# A nanobody against the Ramlibacter henchirensis DUF35 protein

A valine on a β-strand sits in the middle of this site, with a proline to either side in the fold and an aspartate nearby. It belongs to the target, a DUF35 domain-containing protein from Ramlibacter henchirensis, and the binder is a 112-residue nanobody. All structures and binding effects here are model predictions, and experiments might show otherwise.

Target sequence, possibly one domain of the protein: MQQPTPPKASVARVDAGAPQRPAYACSHCQACGFNNFPPADVCPKCWSEKAELQDLSSQGVLYSYTTIGSADALQYVGYVDLPENVRVFGLLNTKQAPVCGVPVTLSAVRAPGSGPCFVFDLTARQGA

Starting nanobody: EVQLVESGGGLVQAGGSLRLSCVASGISFSSFFMAWYRQPPGNERDWVATIKLDQTYYADSVKGRFTVSRDNAKNTLYLQMNSLEPEDTATYYCWDFLRDIWGQGTLVTVSS

This is the structural model for those sequences.
Amino acid sequence: MQQPTPPKASVARVDAGAPQRPAYACSHCQACGFNNFPPADVCPKCWSEKAELQDLSSQGVLYSYTTIGSADALQYVGYVDLPENVRVFGLLNTKQAPVCGVPVTLSAVRAPGSGPCFVFDLTARQGA
Amino acid sequence: EVQLVESGGGLVQAGGSLRLSCVASGISFSSFFMAWYRQPPGNERDWVATIKLDQTYYADSVKGRFTVSRDNAKNTLYLQMNSLEPEDTATYYCWDFLRDIWGQGTLVTVSS
């Protein structure tokens, strides 16, 4: 059962009571500061083994999207750029095509299944 | 304490121009992700523009008329608004993605 992530400014984490949900976190290299998503034990930039998990910002910018599914059940999926300089793939919770560059907010983290684990809402309307 | 303060709003005739500023106090911009929103009277906040590092993005309703930019040395985000229309009347807010903080807003009124 998917648990919604918190709606506040803090980075959302996978709840402990929801088995097998992925972490919404990057690995932050303590040696060079590089952030890697998904988290890695060894920094791909400097090869340090001193990486620690760092929660990701719930707010990001839509980089690109596409559709999946059948004509009567289309879903939008895409890549979201985060302030931590990582890119996350997720479901875009919208009924109409979003505009690249629009702010999005993490609204849920789901267990692996038939679709993306991370769900993003549009932070506000996409201008009139 | 970290604050965002918008300024530059006012009354302007349709077809005119204004330049809004958003100054961060208490800290420097640590994120390259900032946005402008606006809230027309009696309506929800609408996205206007995003600046992400060197990339800028605009809502369709303002493309070609509005330009977002920043001056990191002055810790200031700008919104240059040209060819203003009465539909641009709103309170304009700047927003910092990383800290999820908003300014108090600056009112822009565009008269016909």
């Amino acid at each position: 059962m998917q648990q919604p992530t918190p709606p506040k400014a803090s980075v959302a984490r996978v709840d402990a009571g929801a088995p097998q949900r992925p972490a919404y976190a990057c690995s932050h290299c303590q040696a060079c500061g590089f952030n890697n998503f998904p988290p890695a034990d060894v920094c791909p930039k400097c090869w340090s083994e001193k990486a620690e998990l760092q929660d990701l910002s719930s707010q990001g910018v839509l980089y690109s999207y596409t559709t999946i599914g059948s004509a009567d059940a289309l879903q939008y999926v895409g890549y979201v750029d985060l302030p931590e300089n990582v890119r996350v793939f997720g479901l875009l919770n919208t009924k109409q095509a979003p505009v690249c560059g629009v702010p999005v907010t993490l609204s849920a983290v789901r267990a692996p299944g038939s679709g993306p684990c991370f769900v993003f809402d549009l932070t506000a309307r996409q201008g009139a | 304490e970290v604050q965002l303060v918008e300024s530059g709003g006012g009354l302007v005739q349709a077809g005119g121009s204004l330049r809004l500023s958003c100054v961060a106090s208490g800290i420097s911009f640590s994120s390259f992700f900032m946005a402008w929103y606006r809230q027309p009277p009696g309506n929800e906040r609408d996205w206007v523009a995003t600046i992400k590092l060197d990339q800028t993005y605009y809502a369709d309703s303002v493309k070609g008329r509005f330009t977002v930019s920043r001056d990191n040395a002055k810790n200031t985000l700008y919104l240059q608004m040209n060819s203003l229309e009465p539909e641009d009347t709103a309170t304009y807010y700047c927003w910092d993605f990383l800290r999820d903080i908003w300014g108090q807003g600056t009112l822009v009124t565009v008269s016909s």

Numbering is sequential along each chain, not by an antibody scheme. Each mutant is made from the working design, the best so far, and compared with it.

## The face around target V61

The first mutant combines T50K and F97L. Binder T50, in CDR2, rests on target V61 and hydrogen-bonds to the backbone of G101. Binder F97, in CDR3, covers target Q59, G60, V61 and P103. The pair severely compromises predicted affinity, and no reliable binding pose emerges. Lysine may be too long for the threonine's place, and leucine may cover less of the strand than a ring, but either swap could be responsible.

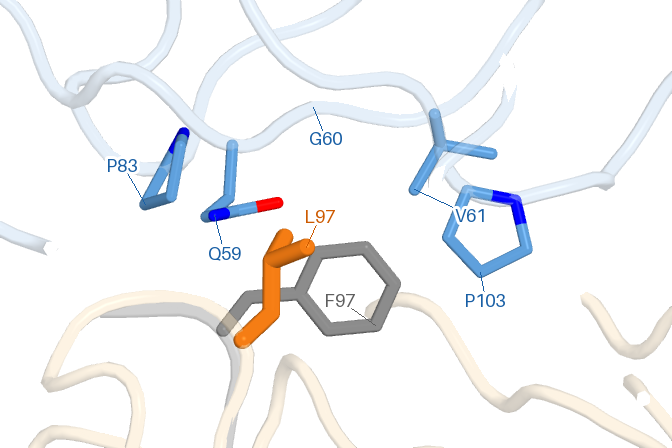
F97L laid onto the earlier pose near target Q59, G60, V61, P83 and P103, with the old side chain gray, the new one orange and the target blue. In every panel, a dashed line is a polar contact in that particular model; the text follows the consensus of the predictions, so the two can differ.

F97R alone replaces that same ring over the target's Q59–V61 stretch. On this prediction, it would make binding much weaker. The complex cannot be placed with confidence. Glycine leaves a flat spot on a strand that suits an aromatic ring, whereas arginine probably brings a charge with no partner.

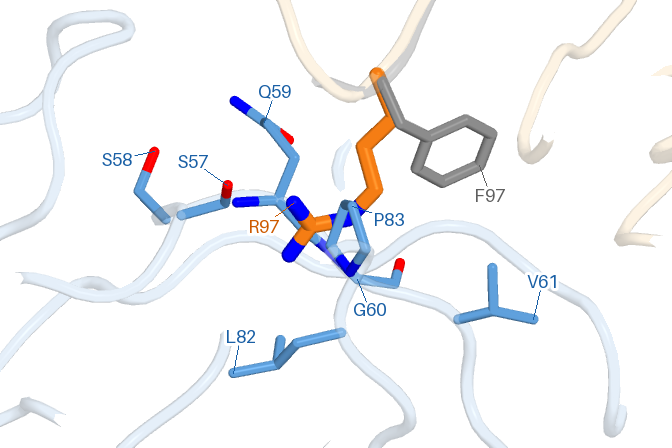
F97R laid onto the earlier pose, beside target Q59, G60, V61 and P83.

F33E changes a CDR1 ring that lies against target V61, D81, L82 and P83. The expected effect on affinity is strongly detrimental, and again no dependable pose is found. A carboxylate here would sit on a largely nonpolar patch and near the like charge of target D81, both plausible costs.

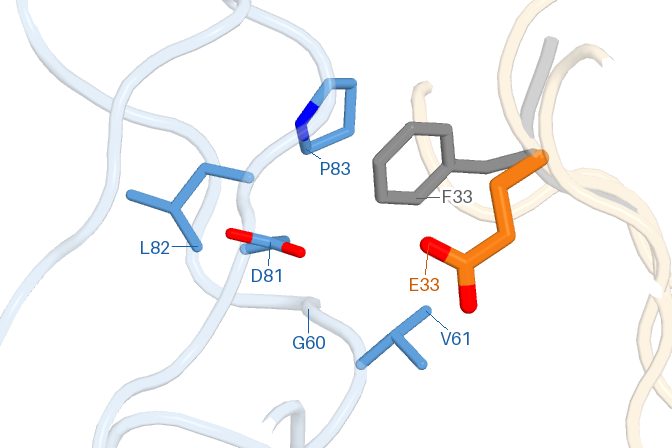
F33E laid onto the earlier pose, beside target V61, D81, L82 and P83.

## CDR2 at target C100 and G101

Consider Y57N with Y58V. Binder Y57 lies on target C100 and G101, while binder Y58 only grazes target V99. Relative to the working design, predicted affinity is sharply lowered. With no trustworthy pose, the cause is uncertain, though losing Y57 is the likelier one because it makes the closer contact.

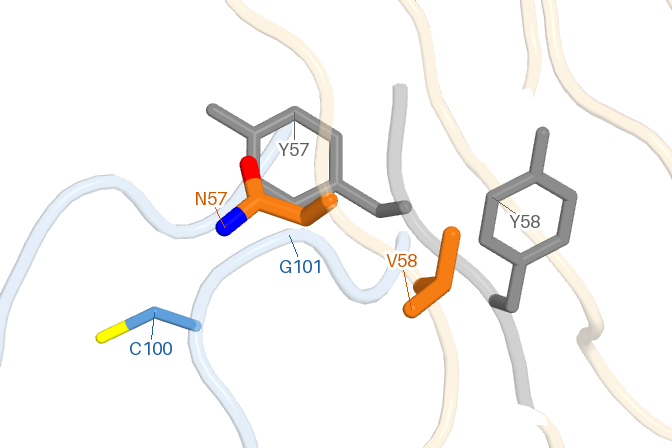
Y57N and Y58V, with target C100 and G101.

Y57E removes the same tyrosine, this time alongside D100Y, at a CDR3 aspartate that just brushes target Q59. This mutant is predicted to bind far less avidly than the working design. Its pose is unresolved. Glutamate would be a poor cover for the target's C100–G101 backbone, but the added bulk at binder position 100 could also interfere.

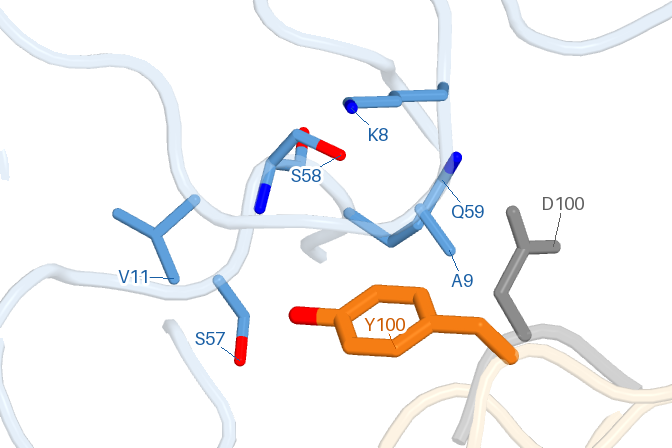
D100Y laid onto the earlier pose, near target S57, S58 and Q59.

## The patch at target P83 and the neighboring CDR2

L98S shortens a CDR3 leucine whose only partner is target P83. The swap boosts predicted affinity and joins the working design. Binder S98 still touches the proline, so the contacts do not explain the gain. Perhaps a small polar residue suits this position because much of the leucine was left in water.

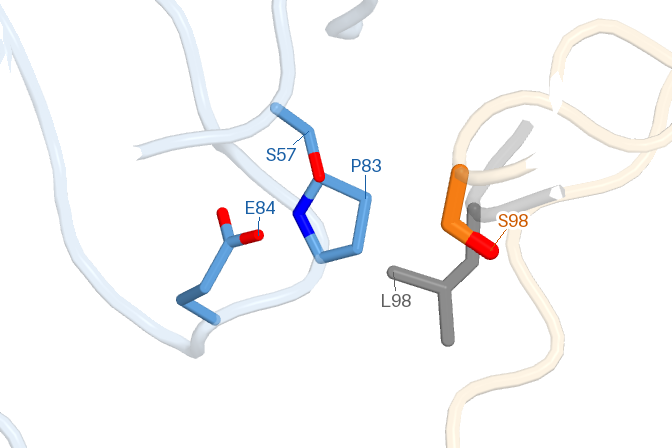
L98S, with target S57, P83 and E84.

F33R and Y57N together replace the binder's rings on the target's V61–P83 patch and on C100 and G101. On this prediction, they would make binding far weaker. No convincing pose remains. Arginine might in principle pair with target D81, but nothing suggests that it compensates, and the two swaps cannot be separated.

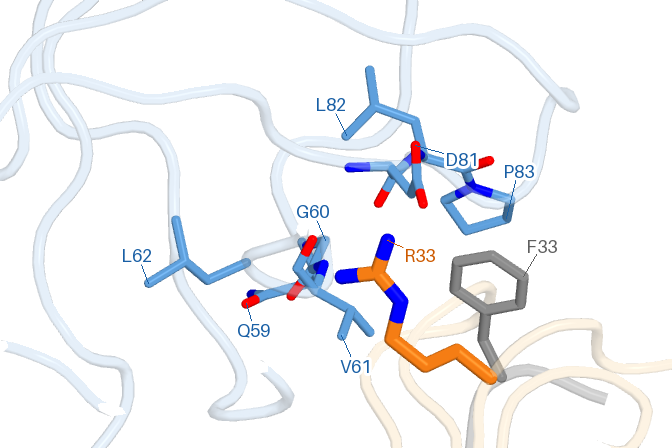
F33R laid onto the earlier pose, beside target V61, D81, L82 and P83.

Y57K takes the ring off target C100 and G101, and comes with A59Y at a binder alanine that has no lasting target contact. The computed effect on affinity is highly detrimental, with no settled pose. Asparagine, glutamate and lysine at binder position 57 all accompany large losses. That suggests the ring matters, although each comes with a second swap.

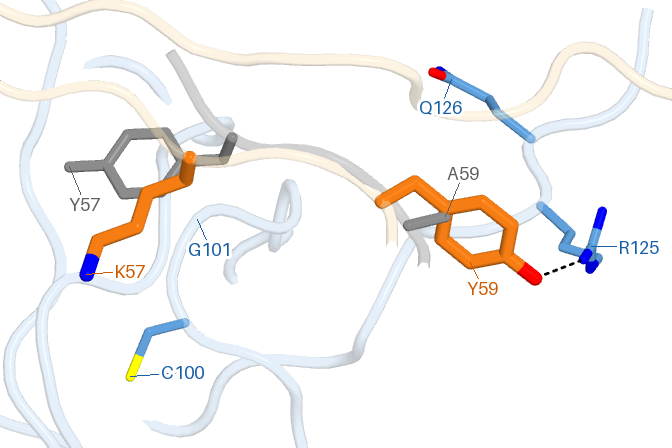
Y57K and A59Y, with target C100, G101, R125 and Q126.

Consider F33L with K52N. Binder F33 sits on target V61, D81, L82 and P83. Binder K52 touches target V61 and forms a salt bridge with D81, but also lies near the like charge of target R87. Predicted affinity is raised, and both swaps enter the working design.

Binder L33 now contacts target G60, V61, L82 and P83, and binder N52 hydrogen-bonds to target D81. Elsewhere, binder S31 reaches target P83, binder Y37 trades its packing on target A124 for packing and a hydrogen bond with Q126, and binder W95 leaves target T123. Leucine keeps the patch nonpolar, while asparagine may satisfy the aspartate without repelling the arginine. Neither swap can be credited alone.

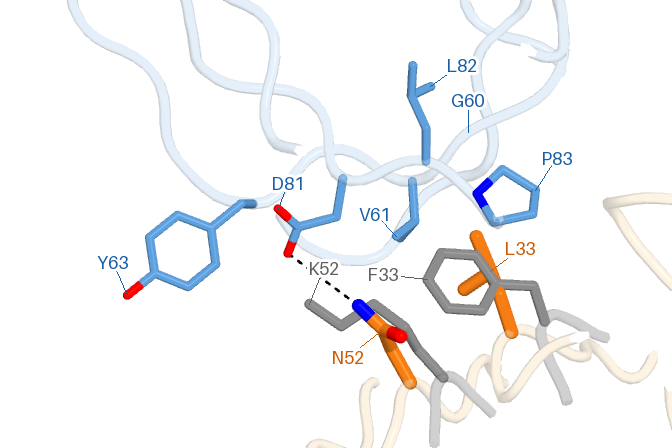
F33L and K52N, with target G60, V61, D81, L82 and P83.

## CDR3, CDR1 and the rim of the site

R99N changes a CDR3 arginine with no steady hold on the target. The mutant is predicted to bind less avidly than the working design, and is set aside. The asparagine makes no steady contact either, but binder S31 loses target P83, and binder Y37 loses its hydrogen bonds to target Q126 and the T123 backbone. Any effect is presumably indirect, perhaps through loop shape.

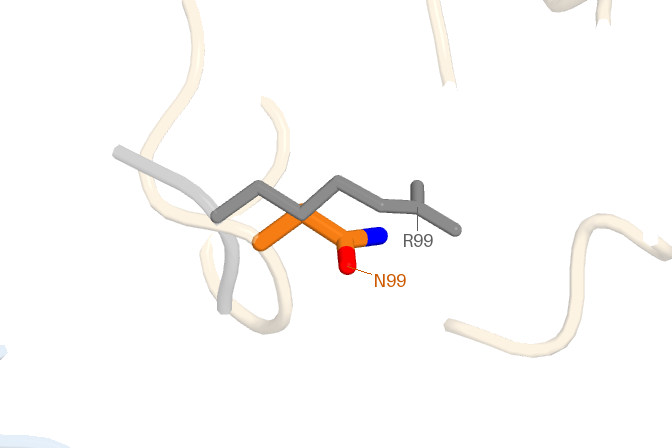
R99N, with no target residue close enough to draw.

W95H shrinks the residue at the base of CDR3, which leans on target Q59 and P103. The swap improves predicted affinity and is carried forward. Binder H95 only skims target Q59, while binder T50 gains packing on target G101 and binder F97 reaches target P83. Binder S31 and S98 lose that proline, and binder Y37 loses its hydrogen bond to the target T123 backbone. The smaller ring may let its neighbors settle more closely on the central strand.

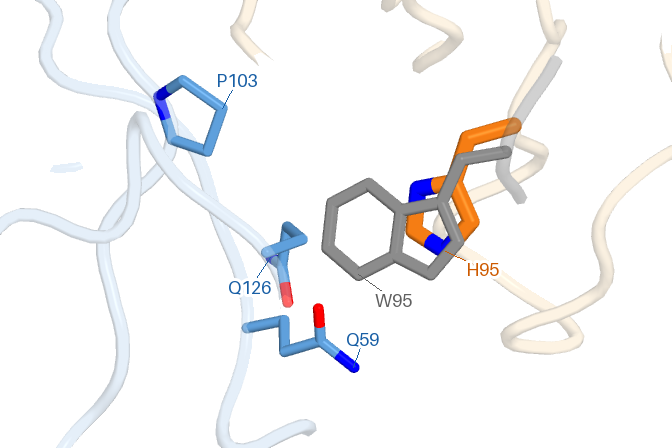
W95H, with target Q59, P103 and Q126.

S30N and R99N alter CDR1 and CDR3 positions that both lack stable target contacts. On this prediction, binding would be essentially no different, so the working design stands. Neither asparagine finds a partner, as might be expected of side chains outside the interface.

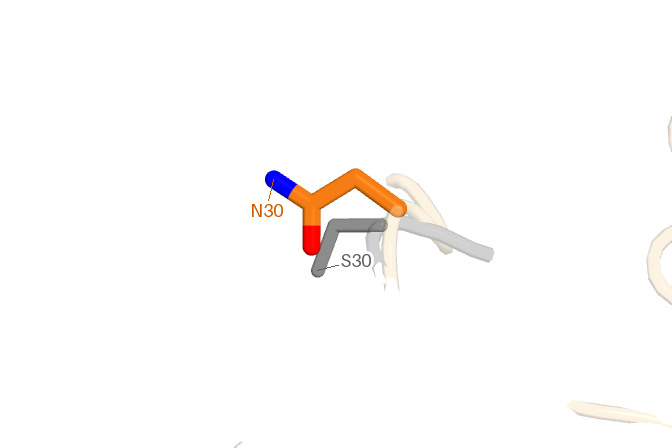
S30N, with no target residue close enough to draw.

L33N comes paired with Y58L. Binder L33 rests on target V61, L82 and P83, and binder Y58 has only a glancing contact with target V99. The expected effect on affinity is strongly detrimental. Binder N33 scarcely reaches target P83, binder L58 has no steady partner, and the pose shifts. Binder W47 exchanges its backbone hydrogen bond with target A124 for one with R125, while binder Y37 loses its packing on target Q126 and binder R45 its backbone bond to it.

Asparagine is close to leucine in size, so polarity is the likely problem. That fits the losses with glutamate and arginine at binder position 33, though Y58L may contribute.

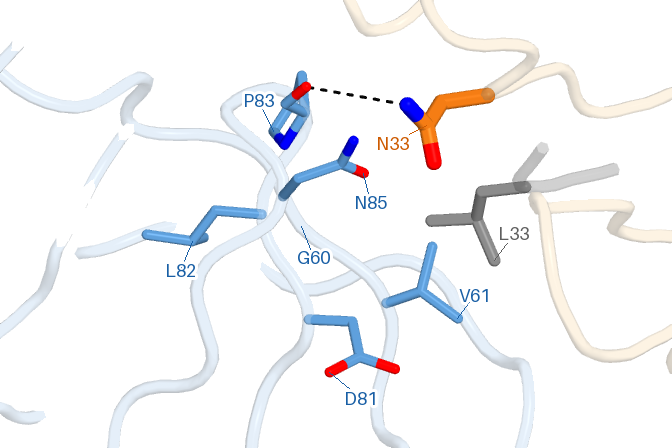
L33N, with target V61, D81, L82 and P83.

Consider A59S with R99N, at binder positions that hold no steady contact with the target. Predicted affinity is neither raised nor lowered to any clear degree, and the pair is not kept. Both new side chains also stay free of the target.

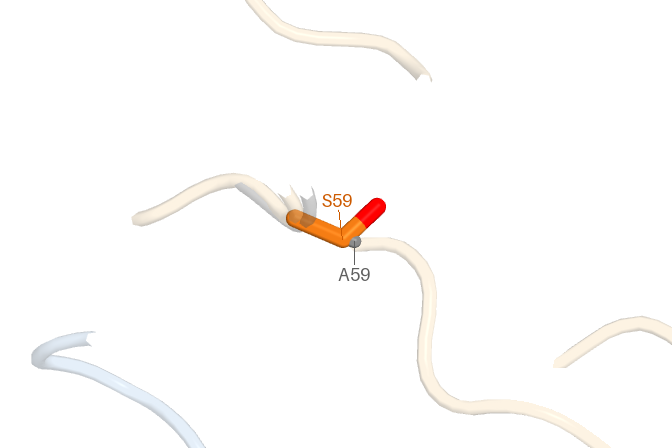
A59S, with no target residue close enough to draw.

R99N is then tried alone, on a working design that now contains H95 and in which the arginine still has no regular partner. The mutant is expected to bind about as well, and is not adopted. The asparagine gains no steady contact. Its earlier cost appears to depend on the W95 background, or may reflect variation between predictions.

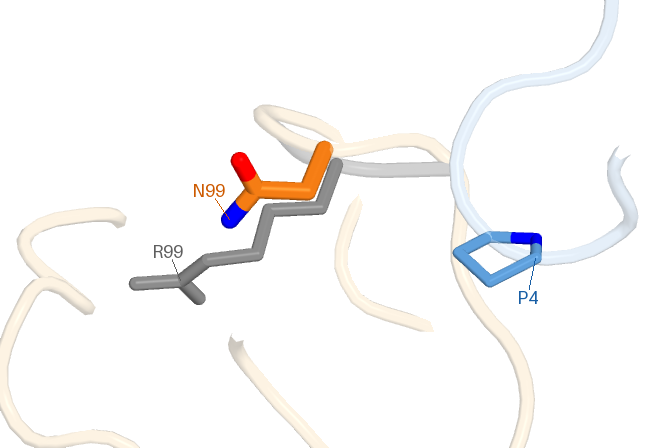
R99N, with target P4.

A59S alone adds a hydroxyl to the CDR2 alanine that stands clear of the target. The swap leaves predicted affinity about the same, and the working design is unchanged. Serine also stays clear, so there is probably little for it to gain or lose.

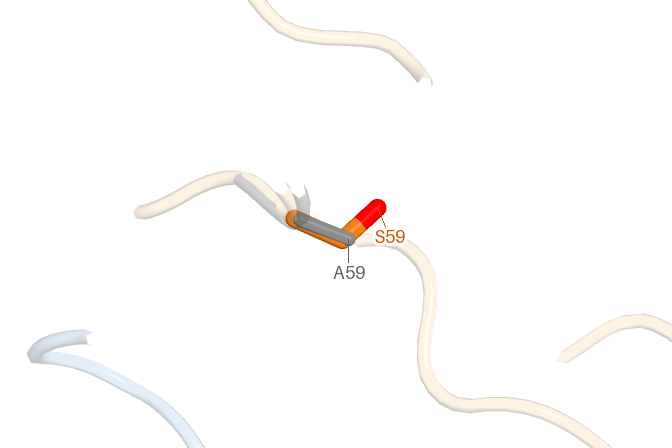
A59S alone, with no target residue close enough to draw.

## The whole interface

The best design carries F33L, K52N, W95H and L98S. It is predicted to bind far better than the starting nanobody, with a confidently modelled interface.

Final sequence: EVQLVESGGGLVQAGGSLRLSCVASGISFSSFLMAWYRQPPGNERDWVATINLDQTYYADSVKGRFTVSRDNAKNTLYLQMNSLEPEDTATYYCHDFSRDIWGQGTLVTVSS

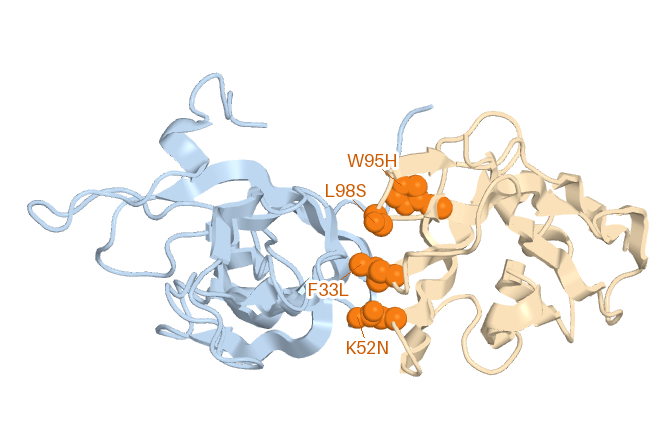
The final complex, with the target pale blue, the binder pale orange and the side chains that differ from the start as orange spheres.

The predictions favor nonpolar cover for the target's V61, L82 and P83, supplied by leucine or phenylalanine at binder position 33, and a phenylalanine at binder 97 lying over target Q59–V61 and P103. They also favor keeping binder T50 and Y57 at target G101, although neither is varied alone. At target D81, a neutral hydrogen-bonding side chain at binder 52 serves well in combination with L33. Smaller residues, histidine and serine, are preferred at binder 95 and 98.

The framework contributes too, though these contacts are not tested by swaps. Binder W47 covers target V99 and G101–P103, binder D46 forms a salt bridge with target R125, and binder Y37, R45 and W102 gather around target Q126.

Binder positions 30, 59 and 99 offer little predicted gain from the small polar residues tried. The predictions argue most strongly against charged or polar replacements at binder 33 and arginine at 97, and, less directly, against giving up the ring at 57.